Designing a minibinder against antitoxin HicB

The target is antitoxin HicB, or possibly one domain of it: MHTYQVDVTRDGKWWMITVPELNGYIGADGAINLSTVTQARRISEVPSQAKDFICTVTDMAPSEVDLHITIYVDDIDVTDRANKLAAERQTAERHAAAAAAEAKSLARELAARGVPVRDVGEVLGVSFQRAQQLISA

We start from this minibinder: DEQIRQRFRRLKSNIESWKSYYDKLKRLVELYPDNEEYKEMFERFKKNLKEVLEFLLEYDPDDEELRELYDYAFR

Predicted starting complex, target first:
Amino acid sequence: MHTYQVDVTRDGKWWMITVPELNGYIGADGAINLSTVTQARRISEVPSQAKDFICTVTDMAPSEVDLHITIYVDDIDVTDRANKLAAERQTAERHAAAAAAEAKSLARELAARGVPVRDVGEVLGVSFQRAQQLISA
Amino acid sequence: DEQIRQRFRRLKSNIESWKSYYDKLKRLVELYPDNEEYKEMFERFKKNLKEVLEFLLEYDPDDEELRELYDYAFR
């Protein structure tokens, strides 16, 4: 198993795929490889096309190749920022779900004690329509 | 405009790498003509290469290096 660095940049309409470690690779026939760049139109194609490229140059099986992909837009590494944003979104979704569950529990308890739906909404800080949805779910 | 010209130069700087990979895939298909995977890899790369070369040739139709590679790969 060998992990290859794959640098991905946007250029024109293409995602350019650079694999620097292929520069100077010496194949079984003794030929020296100077090809380090290929491209993909869609970002989702990058992992498979990078692996095809590496396996073609090195004659390794796909199972022997792993990729470390770094994505740049205008020379800015966006990989870590994209991962951090995705993690932040997941955390926000968990907090929103927990708040919705708490709001539902309180809305139903207030309704069971005879609080009118409009007043439930004001206590919870939500619209009348939202209060009704919480009580009915 | 200057930003478009710089993008053209960056993309064009890959000509040697593209030709080298093209040659490797072509040889792979020639050595293993019954392997459908290799044929698909070659056809995928050729499609991508053709699109990028046509894009570059729209910007500079008289570029000899681009035209040479295009004619070599696609006749």
């Amino acid at each position: 198993m060998h992990t290859y660095q794959v640098d991905v940049t946007r250029d024109g309409k293409w995602w350019m795929i650079t694999v620097p470690e292929l520069n100077g690779y010496i194949g079984a026939d003794g030929a020296i490889n100077l090809s380090t760049v290929t491209q993909a139109r869609r970002i989702s194609e990058v992992p498979s096309q990078a692996k095809d490229f590496i396996c073609t140059v090195t004659d390794m099986a796909p199972s022997e190749v792993d990729l470390h992909i770094t994505i740049y837009v205008d020379d800015i590494d966006v990989t870590d920022r994209a991962n951090k944003l995705a993690a932040e979104r997941q955390t926000a979704e968990r907090h929103a779900a927990a708040a919705a569950a708490e709001a539902k529990s309180l809305a139903r308890e207030l309704a069971a004690r005879g609080v009118p739906v409009r007043d439930v909404g004001e206590v919870l800080g939500v619209s009348f329509q939202r209060a009704q949805q919480l009580i009915s779910a | 405009d200057e930003q478009i010209r710089q993008r053209f130069r960056r993309l064009k700087s890959n000509i040697e790498s593209w030709k080298s990979y093209y040659d490797k895939l072509k040889r792979l298909v020639e050595l293993y003509p019954d392997n459908e995977e290799y044929k698909e890899m070659f056809e995928r790369f050729k499609k991508n290469l053709k699109e990028v070369l046509e894009f570059l040739l729209e910007y500079d139709p008289d570029d000899e290096e681009l035209r040479e590679l295009y004619d070599y790969a696609f006749r």

All structures and binding effects here are computed estimates, and none has been tested experimentally.

We begin with W18L+F55I. W18, on the binder's first helix, packs and hydrogen-bonds with target Q39, while F55, on the second, rests on target W14. Predicted binding is essentially unchanged, so we keep the starting design. The binder sits differently, with L18 against target I26 and I32 and I55 lacking a steady partner, so the tie does not show that these smaller side chains can do the original jobs.

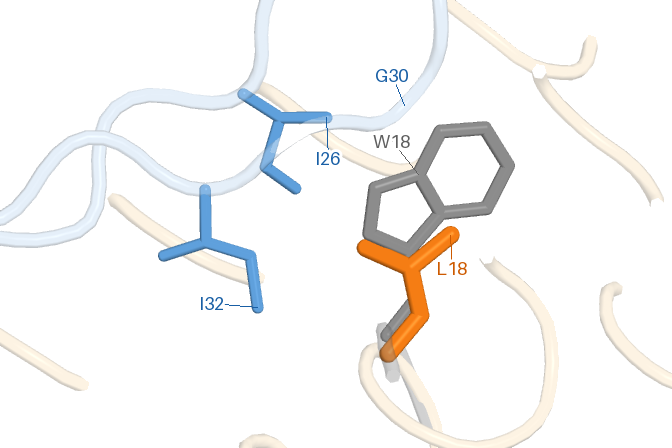
W18L is shown near target I26, G30 and I32, with the old side chain gray, the new one orange and the target's residues blue. Dashes in these pictures mark polar contacts in a single prediction; only those that persist from model to model count as bonds in the text.

Next comes N14L+M41L. Binder N14 lies against target V37, and M41, on the second helix, against target D52. The pair is predicted to impair binding. The model cannot place this variant reliably, so we have no new contacts to read. Branched leucines may fit these spots poorly, but either could be responsible.

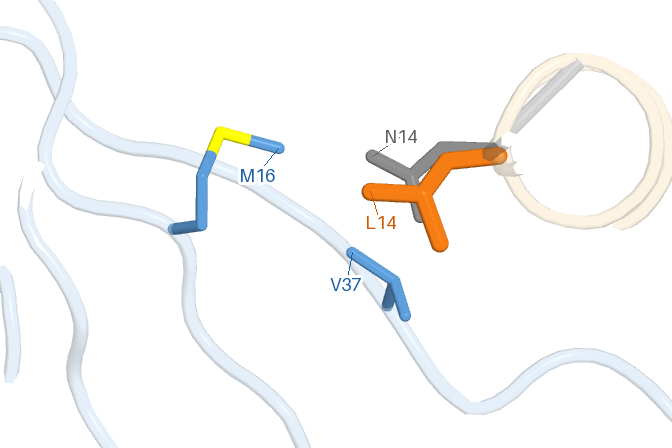
N14L is overlaid on the earlier pose beside target M16 and V37.

N14Q+R44S lengthens the amide beside target V37 and replaces the second-helix arginine that forms a salt bridge with target D52. Here we see a large predicted impairment of binding, and no dependable placement. Serine has neither the charge nor the reach for that bridge, a plausible cost, though Q14 may contribute.

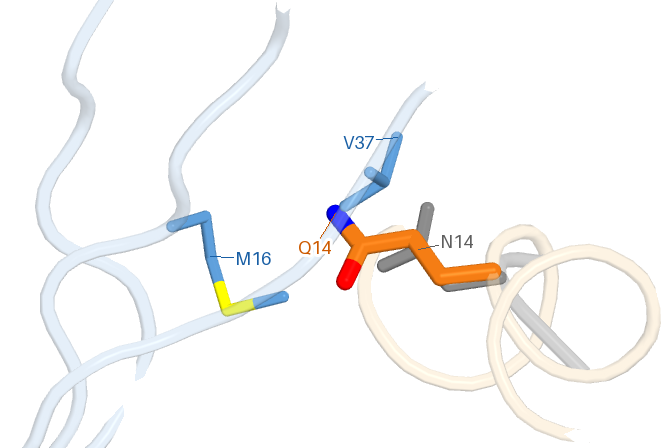
N14Q is overlaid on the earlier pose beside target M16 and V37.

S20D+Y21D changes neighbors on the first helix. S20 only grazes target N33 and S35, whereas Y21 packs against target T38, F53 and T56. Binding is predicted to be greatly impaired, and the arrangement becomes uncertain. Short, charged aspartate probably covers F53 poorly, and two added acids may be unwelcome on a face that also carries target D52 and D59.

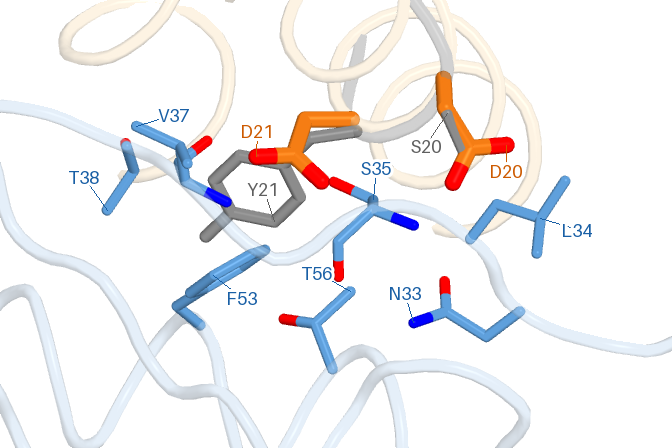
S20D+Y21D is overlaid on the earlier pose near target N33, S35, T38, F53 and T56.

Consider R10L+N48T. Binder R10 forms a salt bridge with target D11, and N48 hydrogen-bonds to target Q49 and the backbone of target Q39. These replacements are predicted to impair binding severely, leaving no trustworthy pose. Leucine cannot make the bridge, and threonine probably cannot reproduce the amide's hydrogen bonds. We cannot separate the two effects.

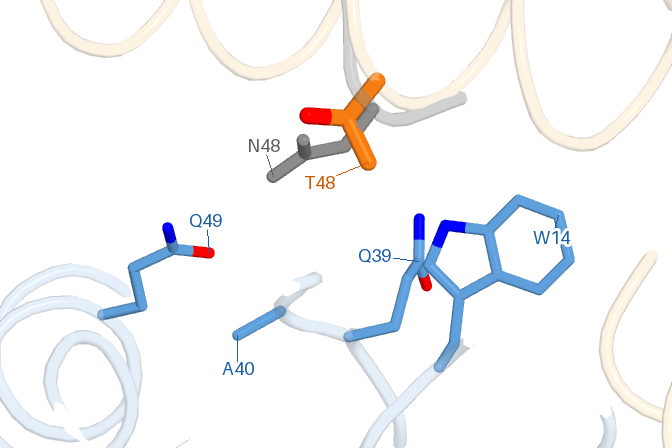
N48T is overlaid on the earlier pose among target W14, Q39, A40 and Q49.

In R7N+F55M, we replace a first-helix arginine that just brushes target D11 and the phenylalanine on target W14. The prediction is impaired binding, with the binder's position unresolved. Flexible methionine may be a poorer partner for tryptophan than a flat ring, and losing a positive charge near D11 could also matter.

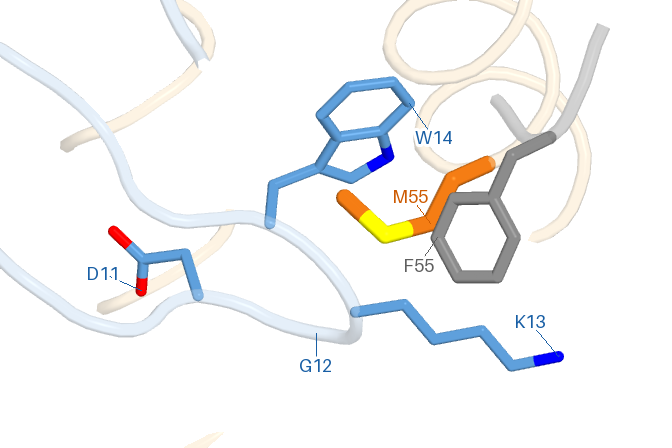
F55M is shown with target D11, G12, K13 and W14.

Now take N14V+K24N. Binder N14 touches target V37, while K24, farther along the same helix, hydrogen-bonds to target N33 and packs against it and target V57. A steep impairment of binding is predicted, and no convincing complex emerges. Asparagine lacks lysine's reach and charge, and valine is a poor helix former, so both are suspects.

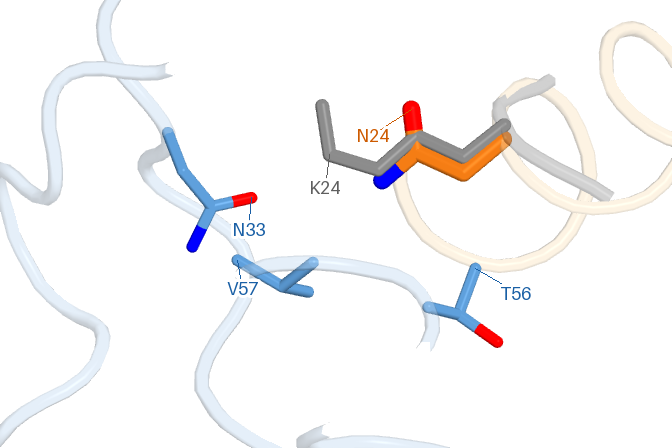
K24N is overlaid on the earlier pose near target N33, T56 and V57.

Y21W+K24H alters the tyrosine on target T38, F53 and T56, along with the lysine at target N33 and V57. This variant is predicted to impair binding heavily, and its placement is unreliable. Tryptophan may be too broad for this spot, while histidine is shorter than lysine and mostly uncharged.

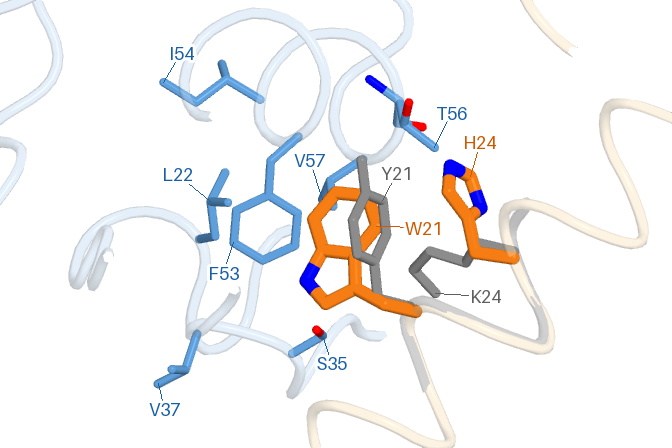
Y21W+K24H is overlaid on the earlier pose near target S35, V37, F53, T56 and V57.

With R7N+W18E, we revisit the binder's light contact with target D11 and the tryptophan that packs and hydrogen-bonds with target Q39. The model predicts greatly impaired binding and settles on no clear pose. Since R7N also appeared in a milder setback, trading a large ring for an acid may be the heavier cost, although the differing partner replacements leave that uncertain.

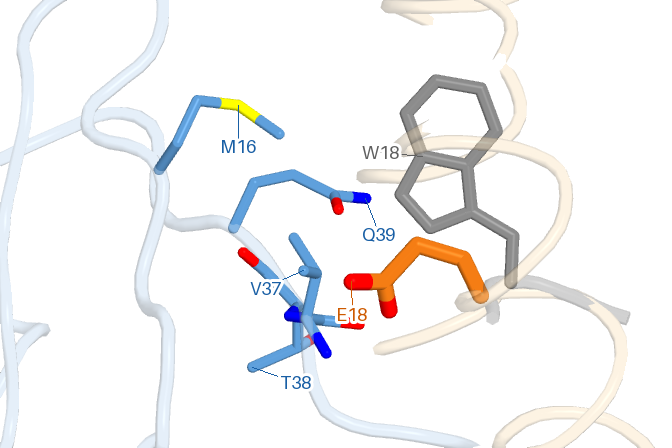
W18E is overlaid on the earlier pose near target M16, V37, T38 and Q39.

R10Y+L25V replaces the arginine bridging to target D11 and a first-helix leucine that scarcely reaches target T56. Together they are predicted to improve binding greatly, and this becomes the best design so far. Y10 packs on target M16 and V37, and V25 on target T56. As the binder shifts, its Y21 gains a hydrogen bond to target N33 and packing on target V57, and its K24 bonds to the target's T56 backbone. Binder L11, N14 and S17 lose contacts with target D11, V37 and S35, respectively. An aromatic ring on a hydrophobic patch plausibly helps, but credit belongs to the pair.

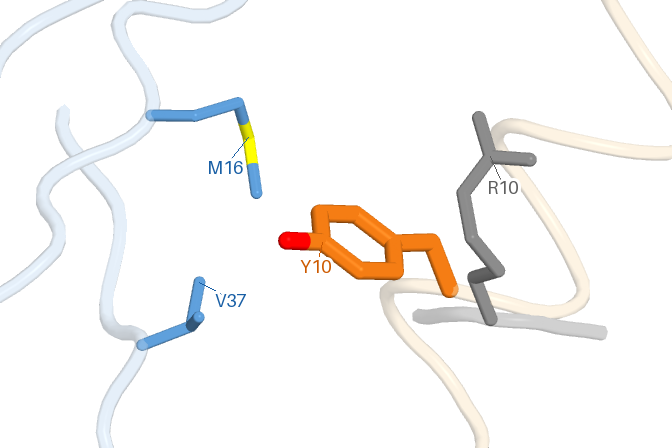
R10Y is shown in the new pose against target M16 and V37.

On that design we try R7E+R44F. Binder R7 now makes a salt bridge and a backbone contact with target D11 and also touches target G12. R44 bridges to target D52 and packs on target S48. Binding is predicted to be sharply impaired. The binder moves elsewhere, with E7 making a backbone hydrogen bond with target N23 and F44 lying on target G30 and A31. Removing both bridges likely undermines the earlier arrangement.

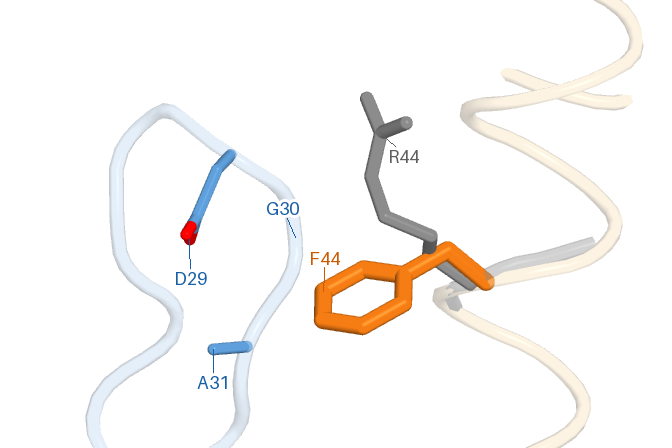
R44F is shown in the new pose near target D29, G30 and A31.

We turn to N48L+E51W on the second helix. N48 hydrogen-bonds to the side chain and backbone of target Q39 and packs on target Q49. E51 lies on target R41, near the like-charged target E45. The result is a major predicted impairment of binding, without a credible pose. Leucine cannot supply those hydrogen bonds, and tryptophan may crowd its neighbors.

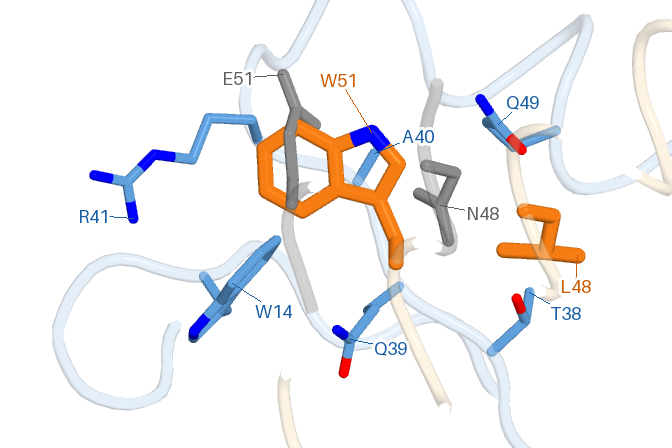
N48L+E51W is shown among target W14, Q39, A40, R41 and Q49.

In N14E+E51Q, binder N14 starts out only skimming target S35 and V37, and E51 is again the acid beside target R41 and E45. This combination is predicted to improve binding, and we carry it forward. E14 hydrogen-bonds to target S35, and Q51 packs on target W14 and R41, though binder Y10 and L11 lose their packing on target M16. A neutral amide probably relieves repulsion from E45 while preserving the side chain's length, and the new hydrogen bond may help too.

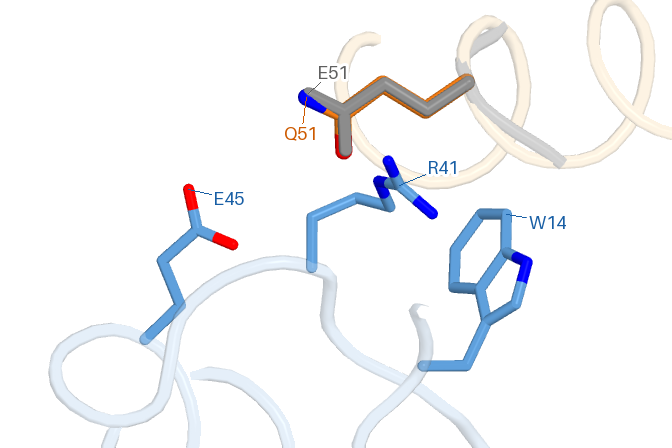
E51Q is shown with target W14, R41 and E45.

Then we have K24L+R44K. Binder K24 packs on target T56, hydrogen-bonds to its backbone and forms a salt bridge with target D59, while R44 still meets target S48 and D52. Compared with the best design so far, predicted binding is badly impaired, and the docking is uncertain. Leucine forfeits both polar interactions of K24. Lysine keeps the charge at 44, so either arginine's particular shape matters or the damage comes mainly from position 24.

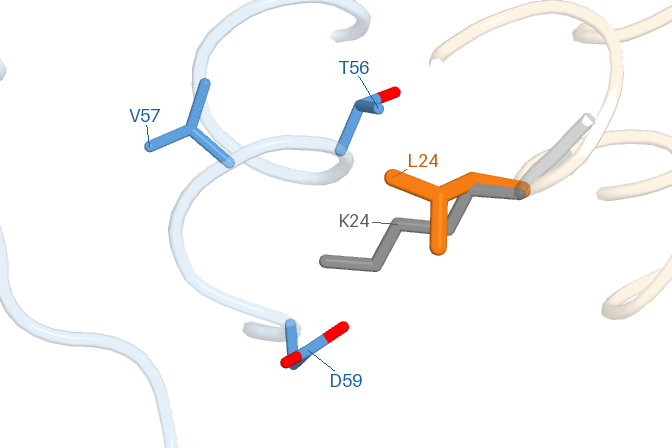
K24L is overlaid on the earlier pose near target T56, V57 and D59.

V25A+F55Y trims the valine on target T56 and adds a hydroxyl to the ring on target W14. Modest as they look, these replacements are predicted to impair binding greatly, and no reliable pose is found. Alanine may leave a gap and the hydroxyl may lack a partner, but the known contacts do not explain so large an effect.

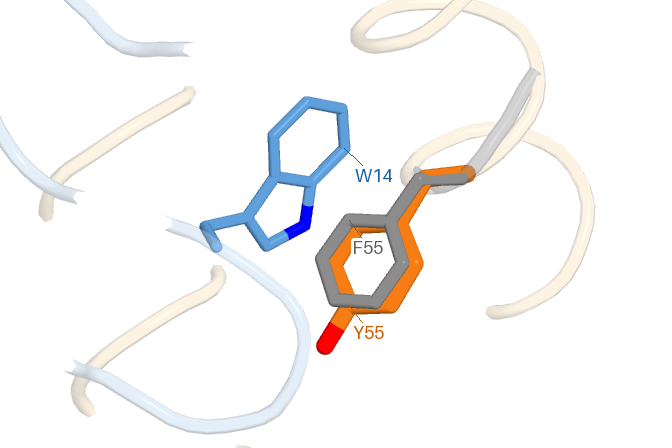
F55Y is shown beside target W14.

L11F+Y21R changes two first-helix residues. L11 makes only slight contact with target M16 and Q39, and Y21 hydrogen-bonds to target N33 and packs on target F53, T56 and V57. The model predicts improved binding, so we keep both. F11 packs against target W14, M16 and Q39, probably filling space that leucine left open. R21 hydrogen-bonds to target T38 and still lies on target F53, which its long chain and flat charged tip may suit better than aspartate or tryptophan did. Binder R44 and N48 add contacts with target Q49 and Q39, respectively, while M41 loses one with target T56. Neither replacement is tested alone.

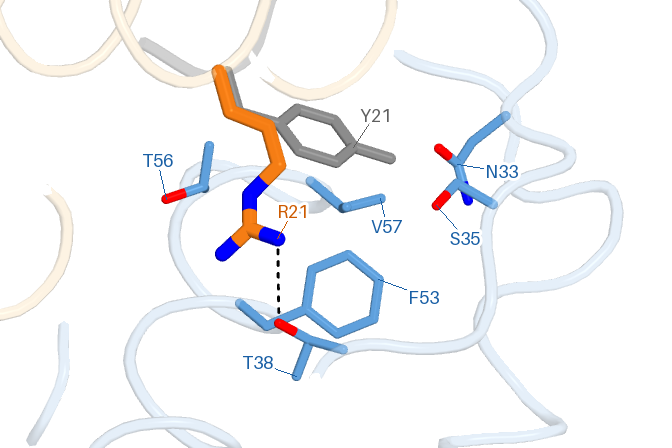
Y21R is shown among target N33, S35, T38, F53, T56 and V57.

That variant is the best overall. It carries R10Y+L11F+N14E+Y21R+L25V+E51Q, has a confidently modeled interface and is predicted to bind far better than the start.

Its sequence is: DEQIRQRFRYFKSEIESWKSRYDKVKRLVELYPDNEEYKEMFERFKKNLKQVLEFLLEYDPDDEELRELYDYAFR

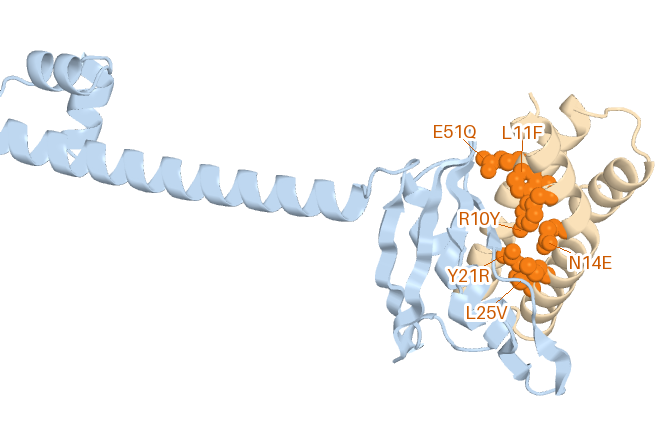
The final complex shows the target in pale blue and the binder in pale orange, with side chains changed from the start as orange spheres.

So what does HicB want from a binder? Because every variant changes two residues, the lessons for single positions are inferences. The predictions favor aromatic and hydrophobic cover for the target's W14, M16 and V37, supplied by binder Y10, F11, V52 and F55. They favor positive side chains facing the target's acids: binder R7 at D11, K24 at D59, R44 at D52 and K47 at E45. They also favor an amide at binder 48 to hydrogen-bond with target Q39, a neutral glutamine at 51 beside target W14 and R41, and a side chain at 21 that can lie on target F53 while making a hydrogen bond. V25 and E14 arrive with predicted gains, though neither is a clear contact in the final model.

The predictions argue against acids at binder 7 or around 20 and 21, tryptophan at 21 or 51, and replacing K24, R44 or N48. Even conservative replacements of F55 deserve caution. The gains come where a loose contact is filled, a likely repulsion is removed, or a salt bridge gives way to aromatic packing, with those three polar anchors left in place.